# Shaping a nanobody against a RelE family toxin

The target is a RelE family toxin from a type II toxin-antitoxin system of Rothia nasimurium. Its binding site is a largely helical surface that mixes hydrophobic and charged side chains. The binder is a 114-residue nanobody, numbered sequentially along its chain.

Target sequence: MAYKVTLSRQAEKFLDRLLVGDRNSALDIHRALKELAENPRPIGSQKLEGSKNSYRIKVKVYRVLYRIDGDRIVVEVFKIGHRREVYRGL

Starting nanobody: QVQLVESGGGLVQAGGSLRLSCAASGSIADLLFMGWYRQAPGKQRELVAAIISGRRPQYADSVKGRFTLSRDNAKNTVYLQMNSLKPEDTAVYYCNVVDDDDYWGQGTQVTVSS

Computed backbone of the complex, before any changes:
Amino acid sequence: MAYKVTLSRQAEKFLDRLLVGDRNSALDIHRALKELAENPRPIGSQKLEGSKNSYRIKVKVYRVLYRIDGDRIVVEVFKIGHRREVYRGL
Amino acid sequence: QVQLVESGGGLVQAGGSLRLSCAASGSIADLLFMGWYRQAPGKQRELVAAIISGRRPQYADSVKGRFTLSRDNAKNTVYLQMNSLKPEDTAVYYCNVVDDDDYWGQGTQVTVSS
Repeated sequence: MAYKVTLSRQAEKFLDRLLVGDRNSALDIHRALKELAENPRPIGSQKLEGSKNSYRIKVKVYRVLYRIDGDRIVVEVFKIGHRREVYRGL
Repeated sequence: QVQLVESGGGLVQAGGSLRLSCAASGSIADLLFMGWYRQAPGKQRELVAAIISGRRPQYADSVKGRFTLSRDNAKNTVYLQMNSLKPEDTAVYYCNVVDDDDYWGQGTQVTVSS
């Protein structure tokens, strides 16, 4: 029923730094990640163009990029970052 | 819905240690956020140490390596172990927890003399 949410090393480090610099945004992102465990395609989620199973959600100026593995019931958060930076290198 | 009681503050010489305690009136196992802030006279309240549920503790750069955040779910208590204390650590220390709401303790004074 609930998906397991895993974070890449980049995503973990981003959240760790954000907690120190902007607690409320870090908490909002954490709440959004918990929501993904219950529903990996919440309202406002958007499929990334040119991908089979990659999506993004918005949290304030930040973006959470993730993949859904329905077979293993896993959400893989592969990048978190500011909206102006997060799409670079994709 | 959560009441917080802080203890363990006091006067200590530089280089000394203190352990702050924050006892919660309810279970802390499922809280979203638990942390310690401090505020020195004339300064803004700043984060000292914090934990989001399911993640490792995070520390302000100024206390990293000297302070350790821990918890005891059986006692519903959050701890801040403060070692190698410096005069600049002098402040009122506040416990903070977040569930659906944001809860704060009354604060405990820590004074580090040279």

All structures here are modelled, and every statement about binding is a prediction drawn from those models, not a measurement.

At the outset, binder residues L32, F33, L47, I52 and V98 cover a patch that includes the target's L19, V20, L27 and H30. Binder R55 and Q58 engage target D16, while binder N96 and D102 hold target R23. Substitutions always refer to the binder, and each variant is compared with the template, the best design up to that point.

## L32E

L32E is predicted to render the binder more potent at binding the target. In CDR1, the leucine lies against target L27, H30 and R31. The glutamate gives up L27 and H30, stays against R31 and forms salt bridges with R31 and K34, while the backbone of binder D99 gains a hydrogen bond to R31. Pairing with this basic region apparently outweighs the lost hydrophobic contact. This variant becomes the template.

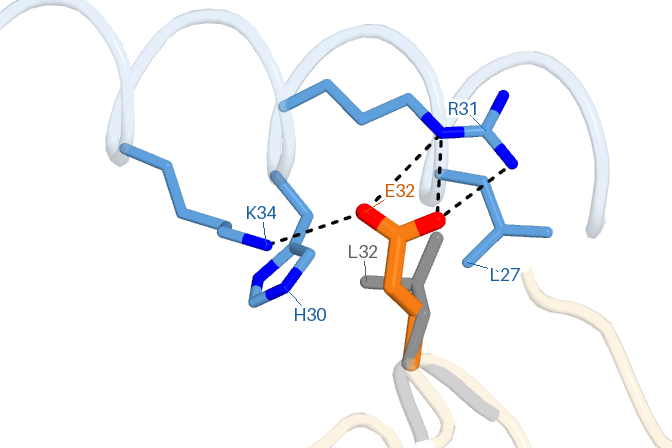
L32E beside target L27, H30, R31 and K34, with the old side chain in gray, the new one in orange and target residues in blue. Each close-up shows one of several predicted models, with close polar atoms joined by dashes; only those that persist from model to model count as bonds in the text.

## E32V/Q58N

Applied to this binder, E32V/Q58N is predicted to be highly detrimental to binding. No reliable binding geometry emerges. Valine cannot reproduce the salt bridges to target R31 and K34, and asparagine shortens the CDR2 side chain that reaches target D16 and L19. Either change could be responsible, and neither is kept.

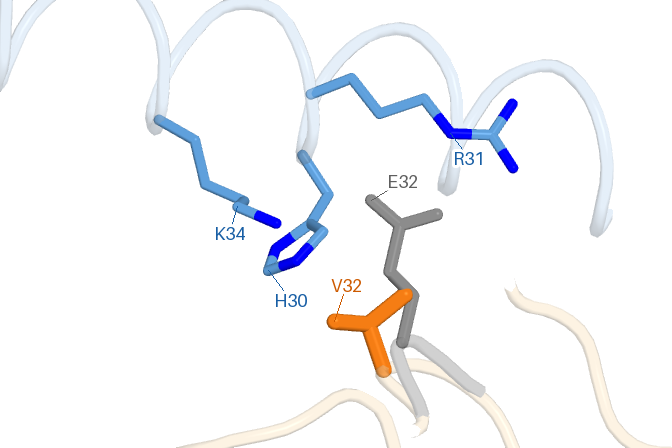
E32V near target H30, R31 and K34, with the variant superimposed on the template's pose.

## R55Y

With R55Y installed, the design is expected to prove a far inferior binder. In the template, this CDR2 arginine rests against target L15 and forms a salt bridge with D16. With tyrosine, the complex cannot be modelled with confidence. The lost positive charge is a plausible cause, although the rigid ring may also fit poorly. Arginine stays.

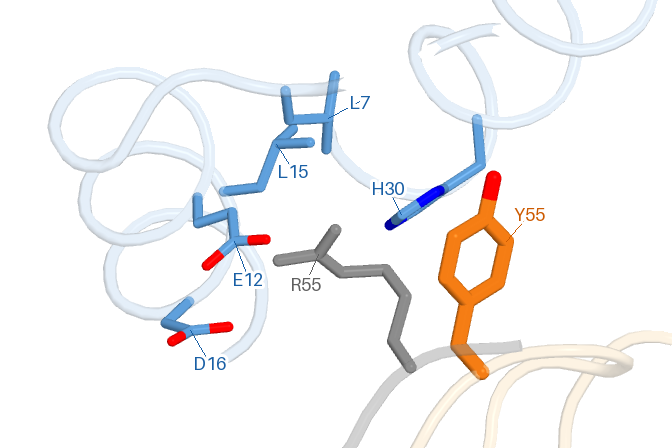
R55Y with target L7, E12, L15, D16 and H30.

## E32D/Q58N

Under E32D/Q58N, the modelled interface becomes much weaker. Yet the aspartate still pairs with target R31 and K34, now lying against H30 instead of R31, and the asparagine keeps the glutamine's contacts with D16 and L19. Binder L47 gains target L19, while binder I52 loses A26. Shorter side chains may strain the fit, but the contacts do not explain so large a drop. The template is unchanged.

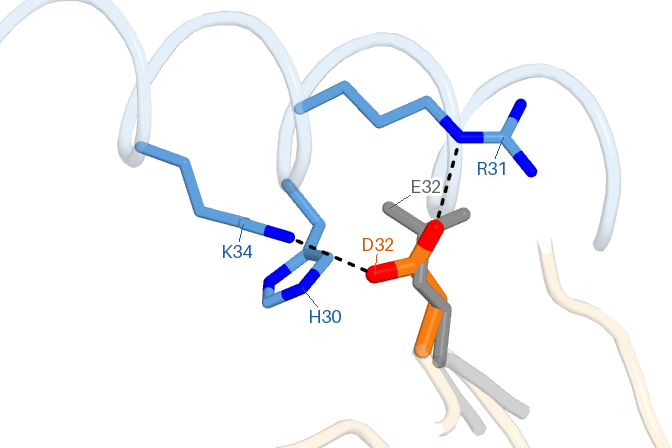
E32D, from E32D/Q58N, with target H30, R31 and K34.

## E32D/Q58K

With E32D/Q58K, the predicted affinity falls sharply. The lysine stays against target D16 and L19 and replaces the hydrogen bond to D16 with a salt bridge. The aspartate behaves as before, and binder I52 again loses target A26. The shared E32D is a natural suspect for both results, though it is never tested alone. The pair is dropped.

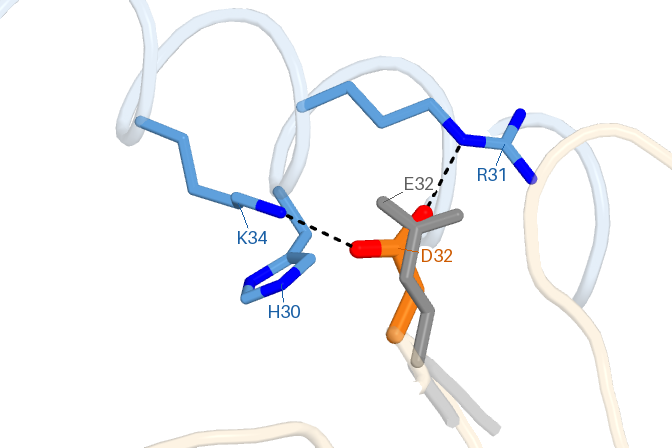
E32D, from E32D/Q58K, with target H30, R31 and K34.

## D102E

D102E renders the binder neither more nor less potent in the prediction. Both acids form a salt bridge from CDR3 to target R23, whose long, flexible side chain can presumably accommodate the extra methylene. The template retains aspartate.

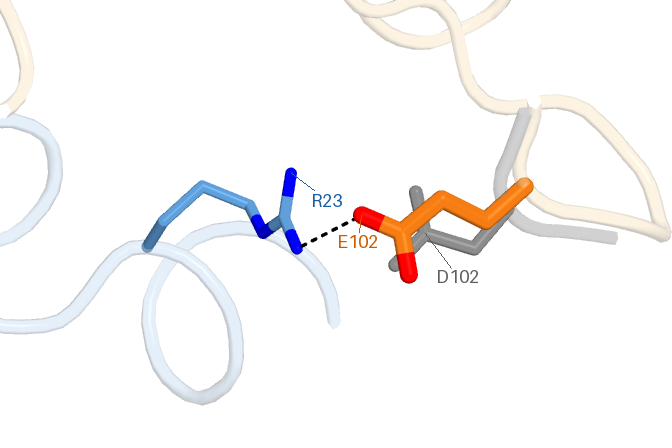
D102E beside target R23.

## F33G/S53E

F33G/S53E is predicted to be very harmful to binding. The binder finds no dependable placement. Glycine removes the CDR1 ring that covers target L19, R23 and L27, while glutamate replaces a CDR2 serine that only grazes H30. Losing the ring probably leaves a hollow in the interface, but this pair cannot separate the two effects. It is set aside.

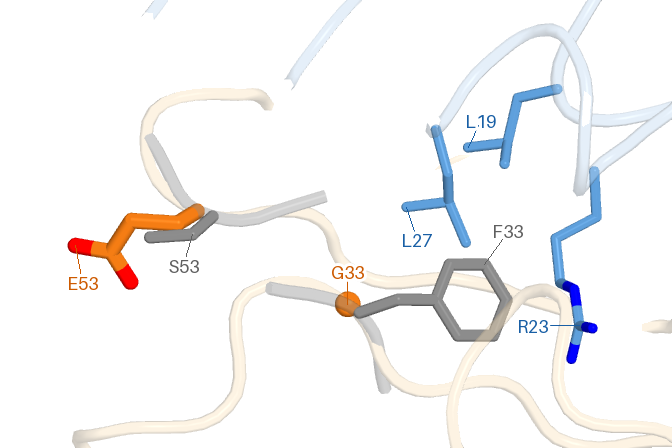
F33G/S53E superimposed on the template's pose, with target L19, R23 and L27.

## I52W/D102E

With I52W/D102E installed, the design is expected to be a much poorer binder. Its position on the target becomes uncertain. Because D102E is neutral alone, suspicion falls on the tryptophan. The CDR2 isoleucine nestles among target L19, A26, L27 and H30, a space probably too tight for an indole ring. Neither substitution is kept.

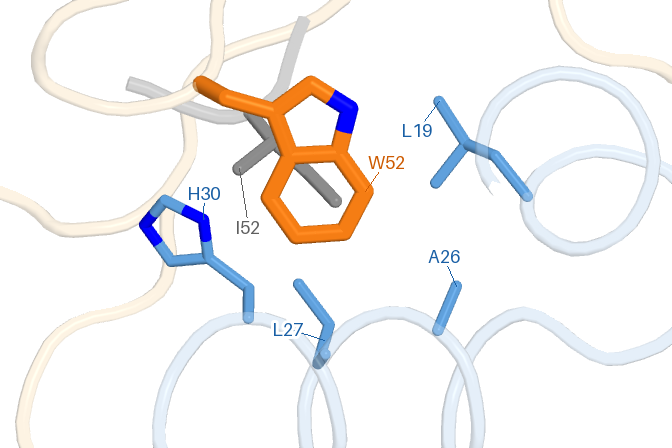
I52W among target L19, A26, L27 and H30.

## F33W

Under F33W, the interface is predicted to become far weaker. Tryptophan meets the same target residues as phenylalanine, L19, R23 and L27, but binder V98 loses its contact with L27. The larger ring may crowd its neighbours, although that loss alone hardly accounts for the size of the effect. Phenylalanine remains.

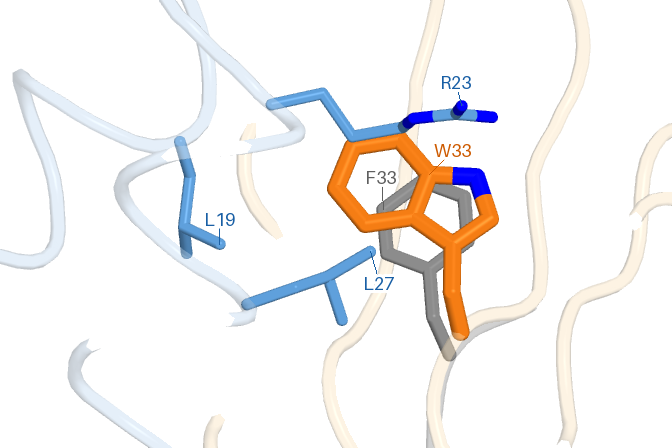
F33W against target L19, R23 and L27.

## F33V/D102P

With F33V/D102P, the computed affinity drops steeply. No convincing complex forms. Both positions normally contact target R23: valine offers much less surface than phenylalanine, and proline removes the acid while constraining the CDR3 backbone. Their separate costs are unknown, and the template stands.

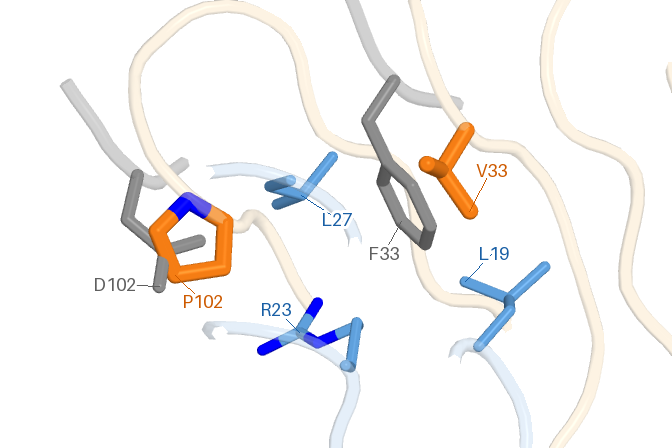
F33V/D102P with target L19, R23 and L27.

## Y59I

Y59I is predicted to render the binder less potent. This CDR2 tyrosine only brushes target V20, and isoleucine makes no lasting contact. Binder R55 even gains a salt bridge with target E12, so the contacts explain little. The tyrosine may help support the binder's own structure, and it is retained.

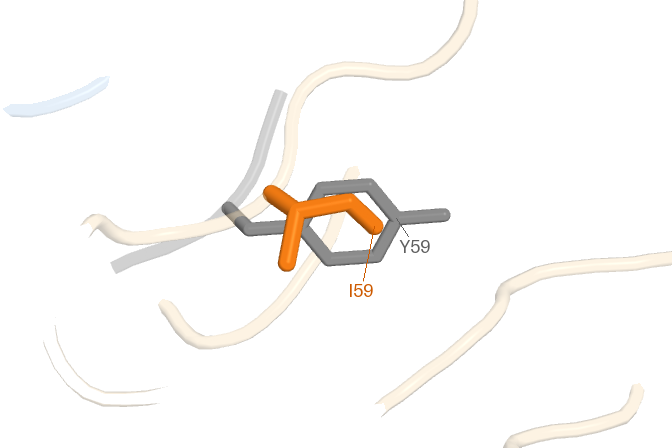
Y59I, with no target residue close enough to be drawn.

## S53A/R56K

Applied to this binder, S53A/R56K is predicted to be neutral for binding. Alanine, like serine, just reaches target H30. In the template, R56 of CDR2 forms a salt bridge with target D16, which lysine reduces to a glancing contact. That bridge seems dispensable, perhaps because binder R55 and Q58 already engage D16. The template is unchanged.

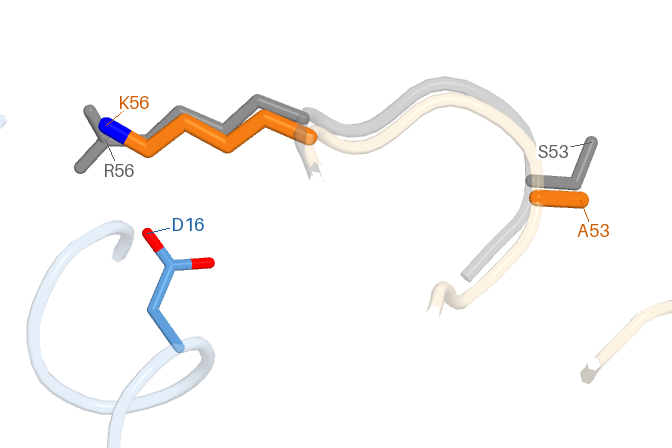
S53A/R56K with target D16.

## R55Y/Q58K

With R55Y/Q58K installed, the design is expected to prove a greatly inferior binder. As with R55Y alone, the model offers no trustworthy arrangement. Lysine at 58 pairs with target D16 in the E32D/Q58K variant, but supplying that charge here does not compensate for replacing the arginine. Both are discarded.

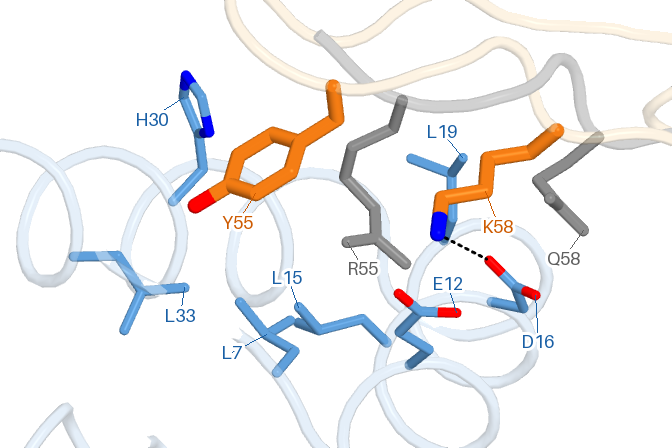
R55Y/Q58K near target E12, L15, D16 and L19.

## I52L/S53E

Under I52L/S53E, the modelled interface becomes stronger. Leucine keeps target L19, L27 and H30 and exchanges A26 for L15. Glutamate goes well beyond the serine's marginal contact, lying against H30, hydrogen bonding to it and forming a salt bridge with K34. Elsewhere, binder R55 settles against target E12 and binder F33 loses L27.

Both new side chains suit their surroundings, so the gain cannot be assigned to either from this variant. It does suggest that glycine was the main problem in F33G/S53E. The pair enters the template.

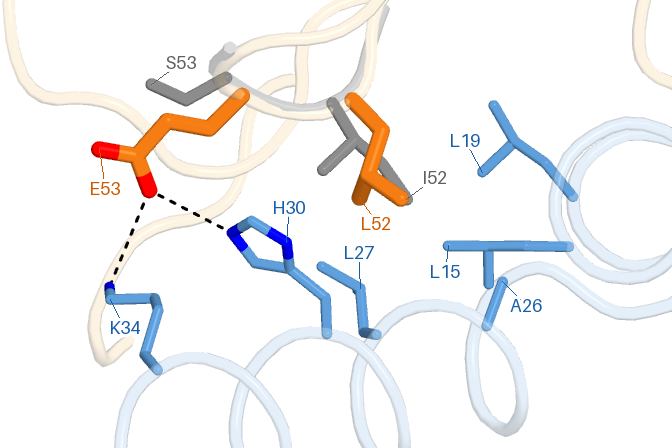
I52L/S53E with target L15, L19, A26, L27, H30 and K34.

## M34L/D100E

With M34L/D100E, the predicted affinity rises. Neither methionine nor leucine at position 34 in CDR1 has a persistent target contact. In CDR3, the aspartate has none either, and the longer glutamate only skims target R31. Better internal packing or attraction to the basic region might contribute, but the contacts do not settle the matter. Both substitutions are carried forward.

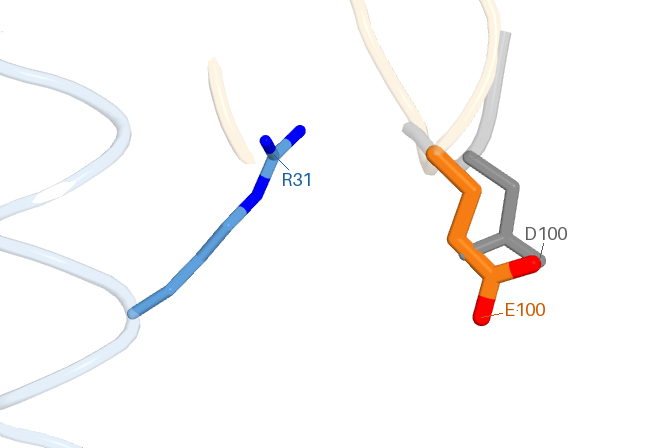
D100E near target R31.

## R56N

R56N leaves the binder's predicted potency essentially unchanged. In the current template, R56 no longer holds any target residue steadily, and neither does asparagine. Binder R55 gains a salt bridge with target E12, without evident benefit. Position 56 again appears tolerant, and the template keeps arginine.

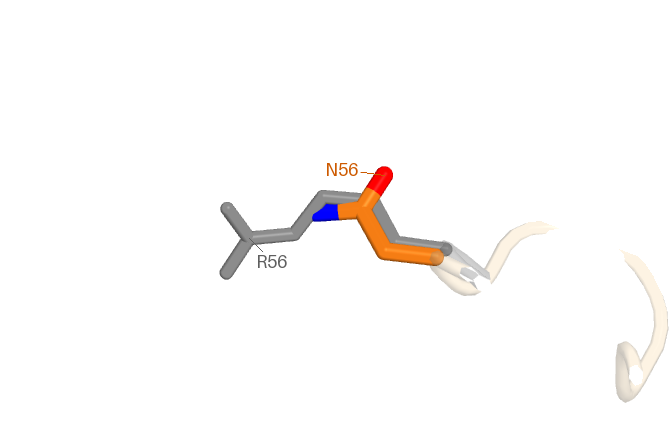
R56N, with no target residue near enough to be shown.

## E53N

Applied to this binder, E53N is predicted to be detrimental to binding. The shorter, neutral asparagine loses the hydrogen bond to target H30 and the salt bridge with K34, keeping only a faint touch on H30. This single substitution shows that the glutamate contributes in the model, probably through both reach and charge. It stays.

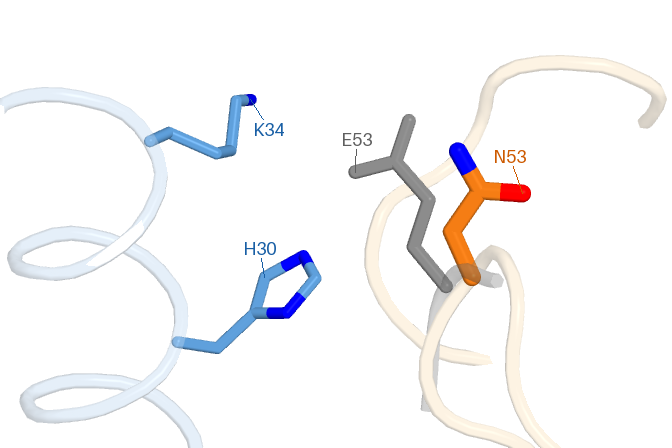
E53N with target H30 and K34.

## E53I/D102E

With E53I/D102E installed, the design is expected to be an inferior binder. Isoleucine, like asparagine, forfeits the polar bonds to target H30 and K34, whereas glutamate at 102 preserves the salt bridge with R23. Binder A50 gains target L19, and binder R55 loses E12. Given the earlier neutrality of D102E, position 53 is the likely cause. Neither change is adopted.

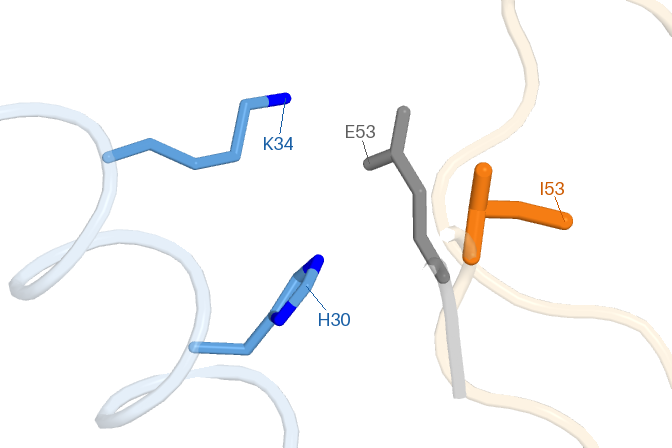
E53I with target H30 and K34.

## E32G/L52F

Under E32G/L52F, the predicted interface becomes much weaker. The binder cannot be confidently placed. Glycine removes the salt bridges to target R31 and K34, while phenylalanine brings a ring into the leucine's space among L15, L19, L27 and H30. Crowding would agree with the I52W/D102E result, but the lost charge could matter as much. The template stands.

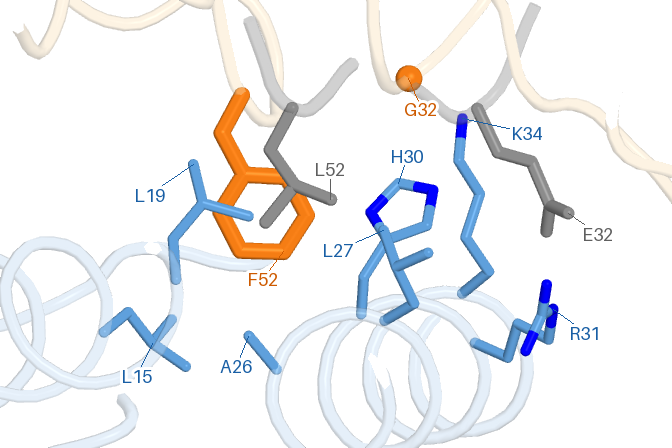
E32G/L52F with target L15, L19, L27, H30, R31 and K34.

## The resulting design

The best design overall carries L32E/M34L/I52L/S53E/D100E. It is predicted to bind far better than the starting nanobody, and its interface is modelled with confidence.

Final nanobody: QVQLVESGGGLVQAGGSLRLSCAASGSIADLEFLGWYRQAPGKQRELVAAILEGRRPQYADSVKGRFTLSRDNAKNTVYLQMNSLKPEDTAVYYCNVVDEDDYWGQGTQVTVSS

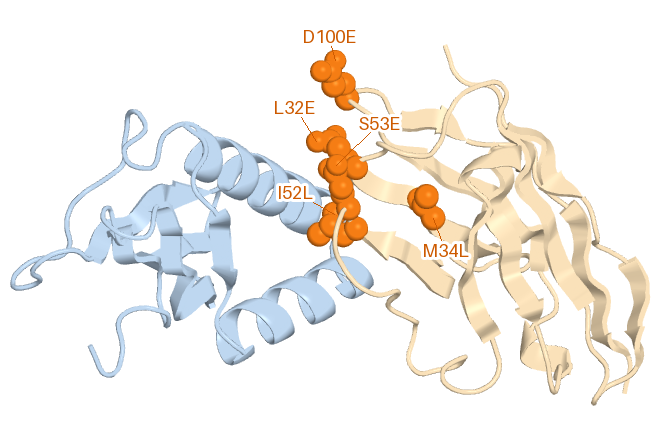
The whole final complex, with the target in pale blue, the binder in pale orange and side chains that differ from the start as orange spheres.

## What this target wants from a binder

The predictions favor a closely fitted hydrophobic centre flanked by complementary charges. At the centre, binder position 33 does best with phenylalanine against target L19 and R23, and position 52 with leucine or isoleucine against L19, L27 and H30. Binder L47 and V98 extend this cover to target V20 and L27, though neither is varied here.

On the basic side, the models favor glutamates at binder positions 32 and 53, addressing target H30, R31 and K34. On the acidic side, they favor arginine at 55 against target D16, with glutamine at 58 alongside, although 58 is only ever changed in pairs. Target R23 takes a hydrogen bond from binder N96 and accepts either acid at 102. Binder L34 and E100 are favored together for unclear reasons, while position 56 tolerates change.

The predictions argue against tryptophan at 33, tyrosine at 55, isoleucine at 59 and replacing the glutamate at 53 with a neutral residue. With less certainty, because the evidence comes from paired substitutions, they also disfavor small residues at 33, aromatic rings at 52 and shorter side chains at 32, even one that keeps the charge.